Q: How does a nanobody grip a helical surface where acidic side chains lie beside a hydrophobic patch containing a tryptophan? The target is an Hpt domain-containing protein from Loktanella sp. IMCC34160.

Target sequence: MPPPPVTRLSPVESLRIDNDLVEGLYADLGREAADLVVCRALEDLANRMNRIEAEHRACAFDLVQKEARRIMAVAQQIGLTEIANAASAVRHCAQAGQTIATVATLARLRRLNDRAMTEIWAGRDAAP

Starting nanobody: QVQLQESGGGLVQAGGSLRLSCAASGRDSDLIFMGWFRQAPGKEREFVTAISPGGILKNYADSVKGRFTISRDNAKNTAYLQMNSLKPEDTAVYYCAGEKEFSGRNPGLYKYWGQGTQVTVSS

The predicted pose of the binder on its target:
């Protein structure tokens, strides 16, 4: 039974985006196709977030590292640099055997992932 | 073009449950964002919930969060709205809506609409 995290309170997270990459994606594909690419990537990230958490609960730390690399690649595809960096931190901590740090970085990755899912909907409400 | 067909509306007692269905058909109907809006008499059409084409990304109005669940069966190309713990305030015509782009809570962002199905919650 894994120990509960001792520091699960998080600060307000700023979600950084590679705006040049995102603008290029929309310019190249048009809104409908680019939205589909972004949607598919976000759905993939949501599934992979569930998977990496399940792998961690199962103590499958090699799989945690592999999944973190996949999350990095998907996040980078759509300019979610903060998620890519958080996934890199998970991979590094798991590779180094840093059990407490792996839990903390995984929790941060979950928060950023959930925020991305929420913020994409908010952006489409056309609020100033 | 995409066509949307709602079903499952009816009369239910407060605290009860209903499940609405929205079957999508037509070109690219498996690639649309699907949502539910509702309109009570004398009120503007309001957002209830939406779901991504893959069935994973979901968005709920605060007034229904925790009581309503949207889901999608892509093999049947059908979205479902499970409505639990219904209140008289949920009484409205419920409309299924669809759009190929990421769409938010504004009904003007949705191109495709069903005919509406009446939900009446009695006290």
């Amino acid at each position: 039974m894994p120990p509960p995290p001792v520091t699960r309170l998080s600060p307000v997270e700023s979600l950084r985006i590679d705006n040049d990459l995102v603008e290029g994606l929309y310019a190249d594909l048009g809104r409908e196709a680019a939205d589909l690419v972004v949607c598919r990537a976000l759905e993939d990230l949501a599934n992979r977030m569930n998977r990496i958490e399940a792998e961690h609960r199962a103590c499958a730390f090699d799989l945690v590292q592999k999944e973190a690399r996949r999350i990095m690649a998907v996040a980078q595809q759509i300019g979610l640099t903060e998620i890519a960096n958080a996934a890199s931190a998970v991979r590094h901590c798991a590779q180094a055997g840093q059990t407490i740090a792996t839990v903390a970085t995984l929790a941060r990755l979950r928060r950023l992932n959930d925020r991305a899912m929420t913020e994409i909907w908010a952006g489409r409400d056309a609020a100033p | 073009q995409v066509q949307l067909q709602e079903s499952g509306g009816g009369l239910v007692q407060a605290g009860g449950s209903l499940r609405l269905s929205c079957a999508a058909s037509g070109r690219d109907s498996d690639l649309i964002f699907m949502g539910w809006f509702r309109q009570a008499p004398g009120k503007e059409r309001e957002f209830v919930t939406a779901i991504s084409p893959g069935g994973i990304l979901k968005n709920y109005a605060d007034s229904v969060k925790g009581r309503f669940t949207i889901s999608r069966d892509n093999a049947k190309n059908t979205a479902y709205l499970q409505m639990n713990s219904l209140k008289p305030e949920d009484t409205a015509v419920y409309y299924c809506a669809g759009e190929k782009e990421f769409s938010g809570r504004n009904p003007g962002l949705y191109k495709y609409w069903g005919q509406g199905t009446q939900v009446t919650v009695s006290s």

A: It has to cover the nonpolar groups while accommodating the charges around them. The structures here are computational models, and every outcome is predicted by scoring them rather than measured. Initially, binder Phe33, Ala50, Leu57, Asn59 and Phe102 surround target Trp121, and binder Ser52 and Gly54 hydrogen-bond to target Glu43. Numbering is sequential along each chain and follows no antibody scheme. Each mutant is compared with the template, the best design up to that point.

Q: What does E101G do in CDR3?

A: It is strongly favored by the calculation and becomes the template. Binder Glu101 forms a salt bridge with target Arg31 but also sits near the target's acidic Glu32 and Asp35. Glycine only grazes Asp35, and binder Leu109 gains contact with target Arg124. Relief from charge repulsion probably outweighs the lost bridge, though a more flexible backbone may also help.

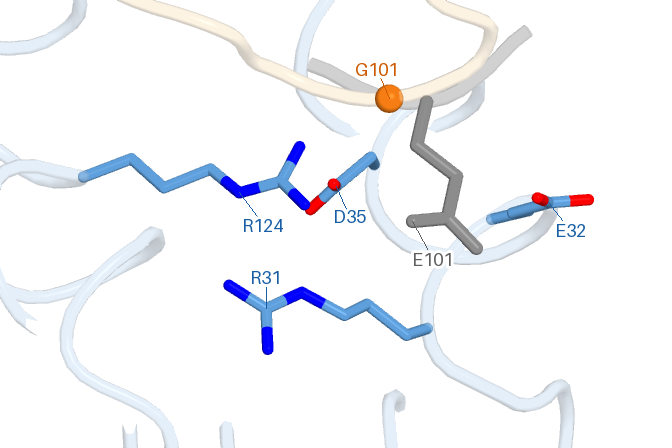
E101G beside target Arg31, Glu32, Asp35 and Arg124, with the old side chain in gray, the new residue in orange and target residues in blue. Dashes in these pictures mark polar contacts in a single prediction; the discussion ignores those that don't recur across predictions.

Q: And K100H, next door?

A: It scores below the template. Binder Lys100 rests against target Glu32, which histidine hardly reaches. A shorter, mostly uncharged side chain seems less suited to this acidic edge.

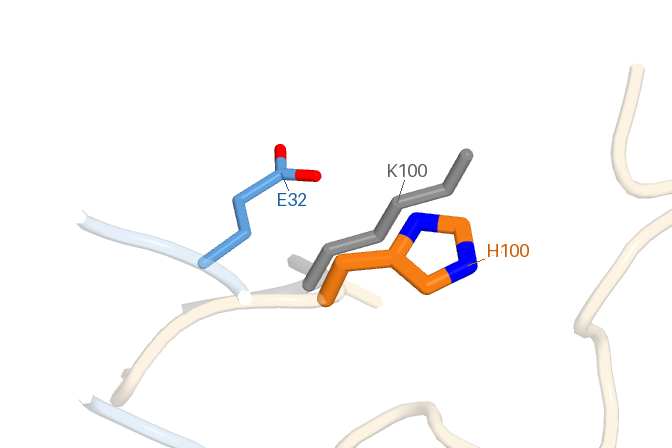
K100H with target Glu32.

Q: What about D28N+L109D, in CDR1 and CDR3?

A: The prediction is essentially unchanged, so the template stays. Binder position 28 has no stable target contact with either residue. Aspartate at binder position 109 gives up leucine's contact with target Arg124, and the nanobody docks differently. The contacts don't explain why the result is level.

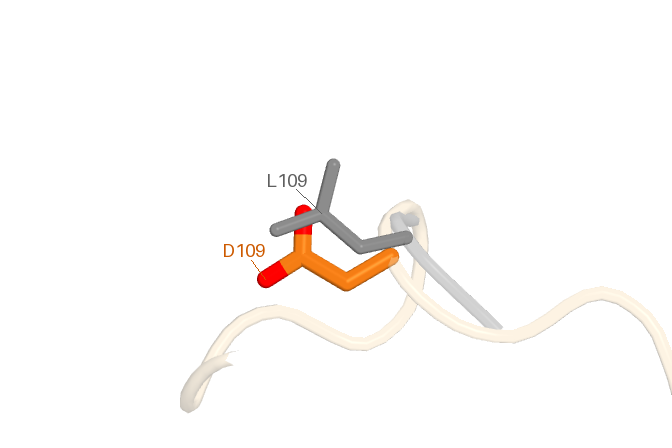
L109D, with the old binder laid onto the new pose and no target residue near enough to draw.

Q: How does F102I+S103P fare in CDR3?

A: This mutant is a better predicted binder and takes over as template. Binder Phe102 lies against target Asp35, Val38, Cys39, Ile120 and Arg124. The smaller isoleucine keeps the packing with Asp35 and Ile120, plus the backbone hydrogen bonds to Asp35 and Arg124. Binder Ser103 merely brushes target Arg124, whereas proline meets target Trp121. Proline rings sit well on aromatic faces and can stiffen a loop, but neither mutation can be credited alone.

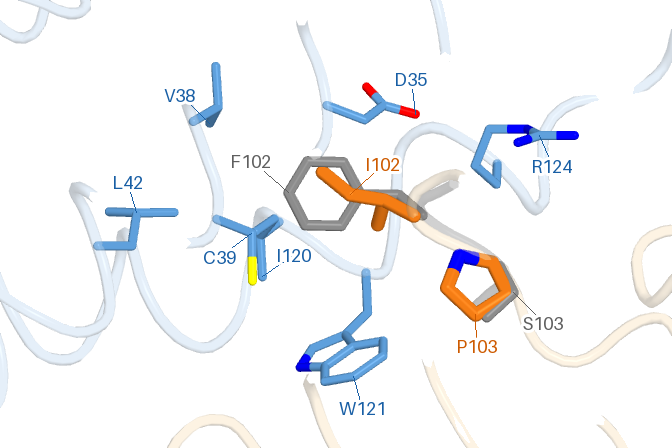
F102I+S103P among target Asp35, Val38, Cys39, Ile120, Trp121 and Arg124.

Q: What happens with I56V in CDR2?

A: It scores about level with the template and is not kept. Both side chains lean on target Glu43, so isoleucine's extra carbon appears to matter little in this pose.

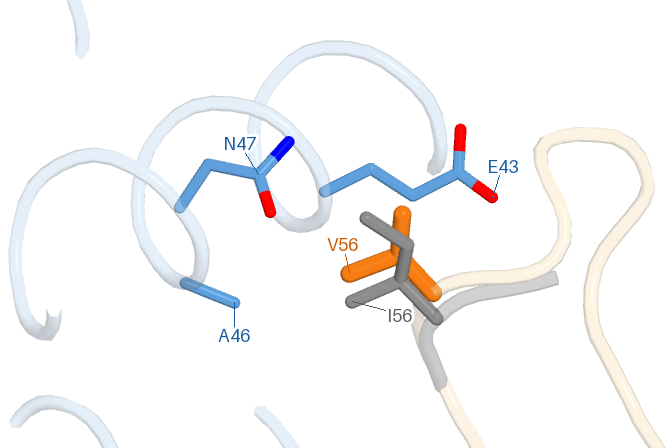
I56V near target Glu43, Ala46 and Asn47.

Q: And G54Y+L57Y, in the same loop?

A: The modelled interaction gets much weaker. Binder Tyr54 retains glycine's backbone hydrogen bond to target Glu43 and adds packing there. Binder Tyr57 hydrogen-bonds to the backbone of target Leu42 and reaches Ala46, but lacks leucine's contacts with Ile120 and Trp121. Binder Pro103 also leaves that tryptophan. Uncovering the hydrophobic patch may be costly, as may replacing a loop glycine, and this pair cannot separate the effects.

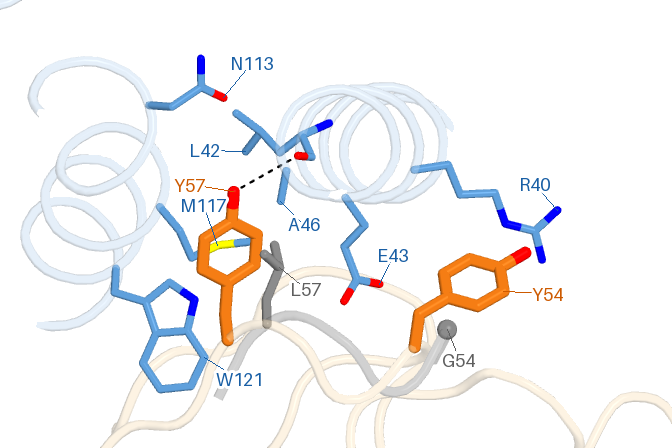
G54Y+L57Y with target Arg40, Leu42, Glu43, Ala46, Met117 and Trp121.

Q: What does the calculation make of G54A+K100R?

A: It strongly disfavors the pair. Binder Ala54 keeps the backbone bond to target Glu43, while Arg100 only skims target Glu32 and Leu36, losing lysine's closer fit against Glu32. Binder Asn106 gains a backbone hydrogen bond to target Asp125. These modest changes don't account for so large a drop. CDR2 may need a backbone shape that glycine adopts most easily.

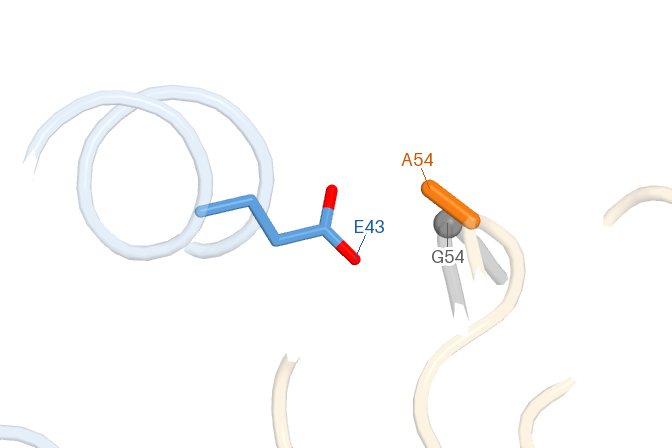
G54A with target Glu43.

Q: What if I102P+P103L moves the CDR3 proline back one place?

A: That mutant scores far below the template, and the model cannot place it reliably. In the template, binder Ile102 makes backbone hydrogen bonds to target Asp35 and Arg124, and Pro103 touches target Trp121. Proline has no amide hydrogen and restricts the backbone, so moving it could disrupt both the bonding and the loop's shape.

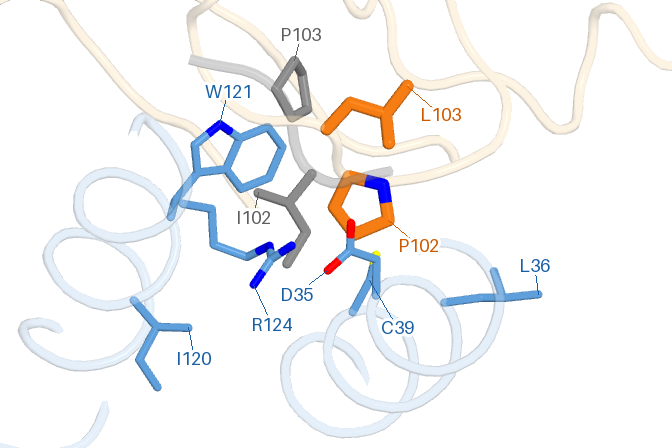
I102P+P103L with target Asp35, Cys39, Ile120, Trp121 and Arg124.

Q: How about P53V+I56V in CDR2?

A: The modelled interaction gets stronger, and both mutations enter the template. Binder Pro53 has only glancing contact with target Leu36, Cys39 and Glu43, whereas valine settles against Arg40. Binder Val56 now reaches target Asn47 as well as Glu43. The pose shifts, bringing binder Ile32 in CDR1 onto target Asp35, Leu36 and Cys39. Binder Leu57 leaves target Trp121, and binder Glu99 loses both a salt bridge to target Arg31 and a like-charge approach to Glu32. Since I56V alone makes little difference, P53V probably drives the gain, perhaps by letting the loop reseat, though the two may cooperate.

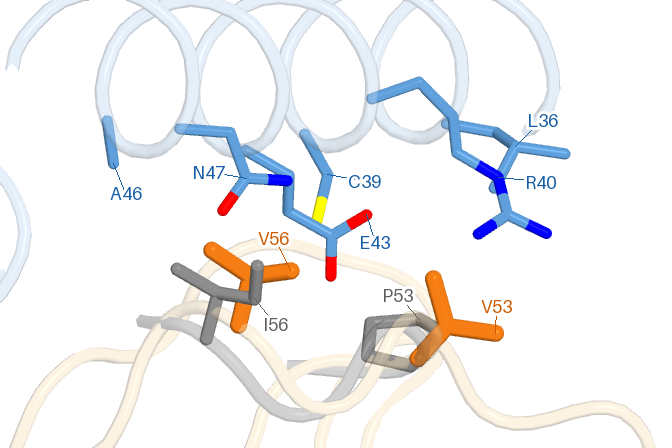
P53V+I56V alongside target Leu36, Cys39, Arg40, Glu43 and Asn47.

Q: What comes of G54S+L109F, spanning CDR2 and CDR3?

A: It is a poorer predicted binder. Binder Ser54 adds hydrogen bonds to target Arg40 and Glu43, and binder Val53 gains a backbone bond to Glu43. Binder Phe109 keeps leucine's contact with target Arg124 and extends to Ala127. However, binder Ile102 loses target Ile120. New hydrogen bonds must repay the cost of displacing water, so they may not offset lost hydrophobic packing.

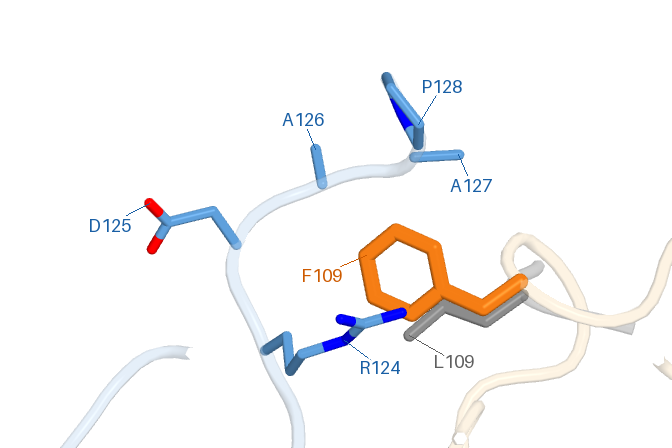
L109F beside the target stretch from Arg124 to Pro128.

Q: And V53D+L57D, placing aspartates in CDR2?

A: The calculation disfavors it heavily. Binder Leu57 covers target Leu42, Glu43 and Met117, while aspartate there finds no lasting partner. The nanobody adopts a different pose, in which position 53 leaves target Arg40 and forms salt bridges with Arg48, Arg51 and Arg70, close to the like-charged Glu67. Carboxylates plausibly fit poorly on the original hydrophobic and acidic surface.

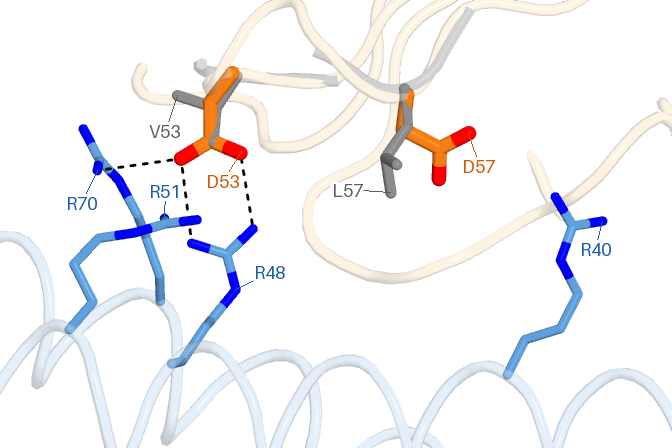
V53D+L57D with target Arg40, Arg48, Arg51 and Arg70, the old binder laid onto the new pose.

Q: Where does G54D+I102Q land?

A: It scores far below the template, with no dependable docking geometry. In the template, binder Gly54 bonds to target Glu43, and Ile102 now nestles among target Val38, Cys39 and Ile120. The mutations would put an acid beside an acid and a polar amide in a nonpolar patch, and either could be responsible.

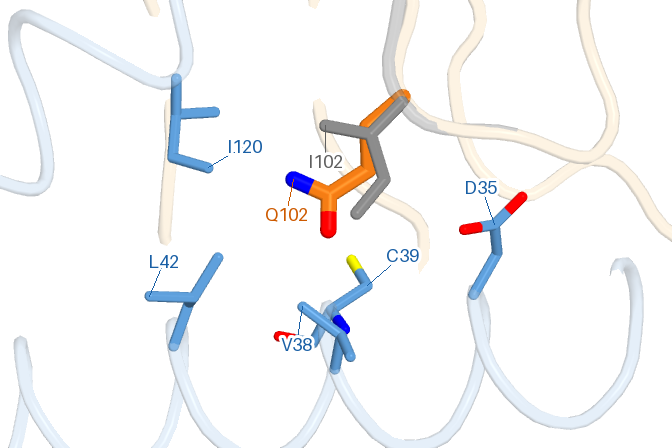
I102Q laid onto the template's pose, with target Asp35, Val38, Cys39, Leu42 and Ile120.

Q: What about K100G+G101E in CDR3?

A: It is a much poorer predicted binder, and its placement is too uncertain to read contacts from. The pair removes binder Lys100 from target Glu32 and restores glutamate where Gly101 grazes target Asp35. A more negative loop facing those acids is a likely cause, consistent with the result for E101G.

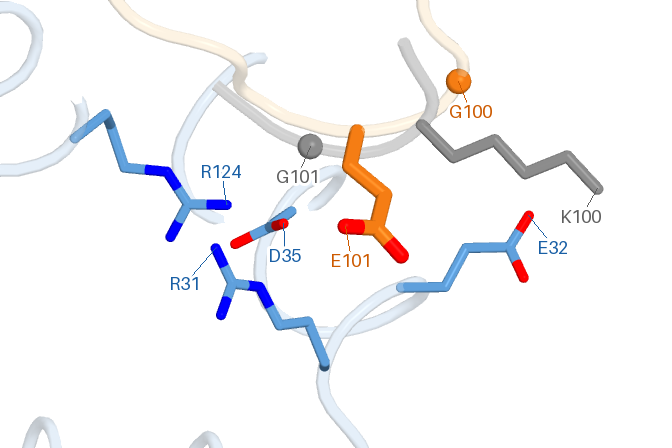
K100G+G101E near target Arg31, Glu32, Asp35 and Arg124.

Q: How does V56Y+N59L compare, in CDR2?

A: The modelled interaction becomes far weaker. Both binder positions keep their partners: target Glu43 and Asn47 for 56, and Trp121 for 59. Elsewhere, target Trp121 loses its contact with binder Ala50 and its backbone hydrogen bond with binder Arg105. Binder Ile32 leaves target Asp35, while binder Ile102 gains backbone bonds to Asp35 and Arg124. The new side chains may disturb the fit around the tryptophan.

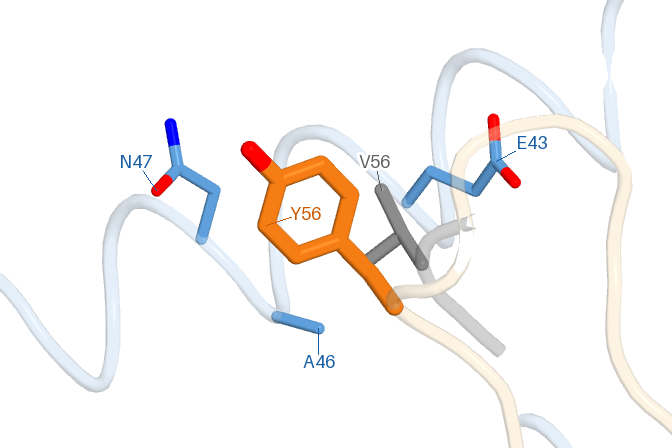
V56Y with target Glu43, Ala46 and Asn47.

Q: And V56I+L109D?

A: It scores far below the template. Binder Ile56 touches target Glu43 but loses Asn47, and binder Asp109 trades contact with target Arg124 for a place near the acidic Asp125. The pose shifts, costing binder Ser52 its packing with target Glu43 and binder Arg105 its hold on target Trp121. Repulsion may contribute, but the same choices at 56 and 109 appear in earlier comparisons with level outcomes, so the penalty seems to depend on context.

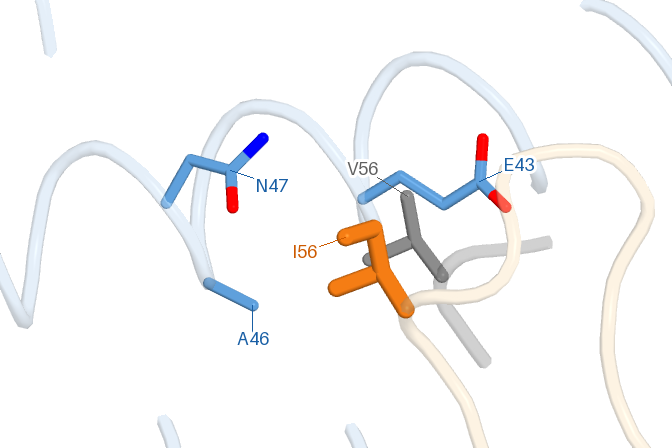
V56I beside target Glu43, Ala46 and Asn47.

Q: What does L57Y do by itself?

A: The calculation has no clear preference, so leucine stays. Tyrosine keeps the contacts with target Leu42, Glu43 and Met117 and adds a hydrogen bond to the Leu42 backbone. Among other exchanges, binder Phe33 moves from target Cys39 to Met117, binder Phe47 gains target Trp121, and binder Val56 loses target Asn47. This tolerance points toward G54Y as the trouble in G54Y+L57Y, although the templates differ.

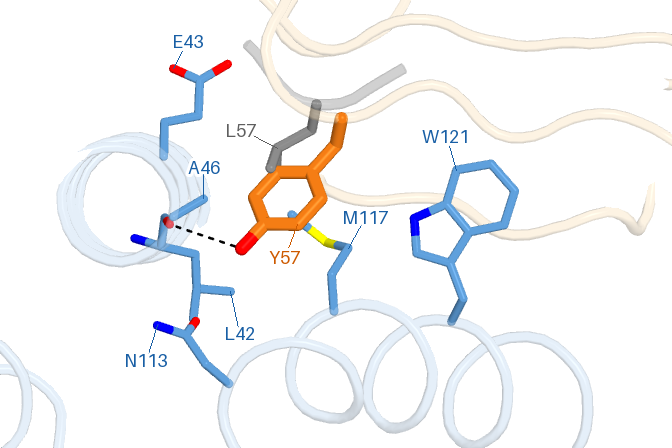
L57Y among target Leu42, Glu43, Ala46, Met117 and Trp121.

Q: What is the result for K100R+I102F in CDR3?

A: The pair is disfavored by the calculation. Binder Arg100 adds a salt bridge to the existing contact with target Glu32. Binder Phe102 keeps target Ile120 but exchanges Val38 and Cys39 for Asp35, Leu42 and Arg124, with backbone bonds to Asp35 and Arg124. Binder Arg105 gains contact with target Asp125 and loses its backbone bond to Trp121. The larger ring may displace CDR3, though neither mutation is isolated.

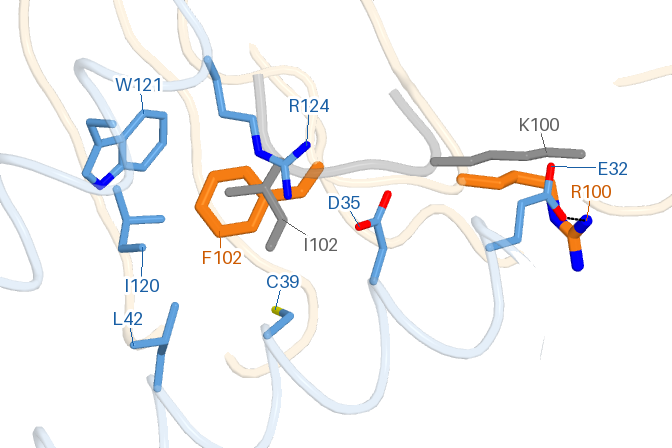
K100R+I102F with target Glu32, Asp35, Cys39, Leu42, Ile120, Trp121 and Arg124.

Q: Which design is best overall?

A: The one carrying P53V+I56V+E101G+F102I+S103P. It is a far better predicted binder than the starting nanobody, and its interface is modelled with confidence.

Final sequence: QVQLQESGGGLVQAGGSLRLSCAASGRDSDLIFMGWFRQAPGKEREFVTAISVGGVLKNYADSVKGRFTISRDNAKNTAYLQMNSLKPEDTAVYYCAGEKGIPGRNPGLYKYWGQGTQVTVSS

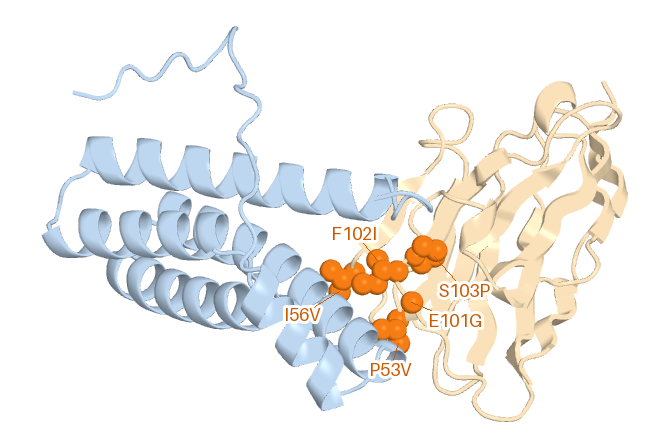
The whole final complex, with the target in pale blue, the binder in pale orange and the side chains that differ from the start as orange spheres.

Q: What does this target want from a binder?

A: The predictions favor compact nonpolar side chains along its helices: binder Ile102 against target Val38, Cys39 and Ile120, binder Val53 against target Arg40, and binder Val56 against target Glu43 and Asn47. Binder Ile32 covers target Leu36 and Cys39, and position 57 accepts leucine or tyrosine over target Leu42 and Met117.

They also favor keeping target Trp121 enclosed by binder Phe33, Ala50, Asn59 and Arg105, and target Glu43 hydrogen-bonded to binder Ser52 and Gly54. The preferred CDR3 has Lys100 by target Glu32, followed by Gly101, Ile102 and Pro103, with Leu109 on target Arg124.

They argue against an acid at binder position 101 and, on the evidence of paired mutations only, against aspartates at 53 and 57, glutamine or proline at 102, and replacing Gly54. Extra hydrogen bonds or salt bridges do not ensure a better predicted binder when the surrounding fit is disturbed.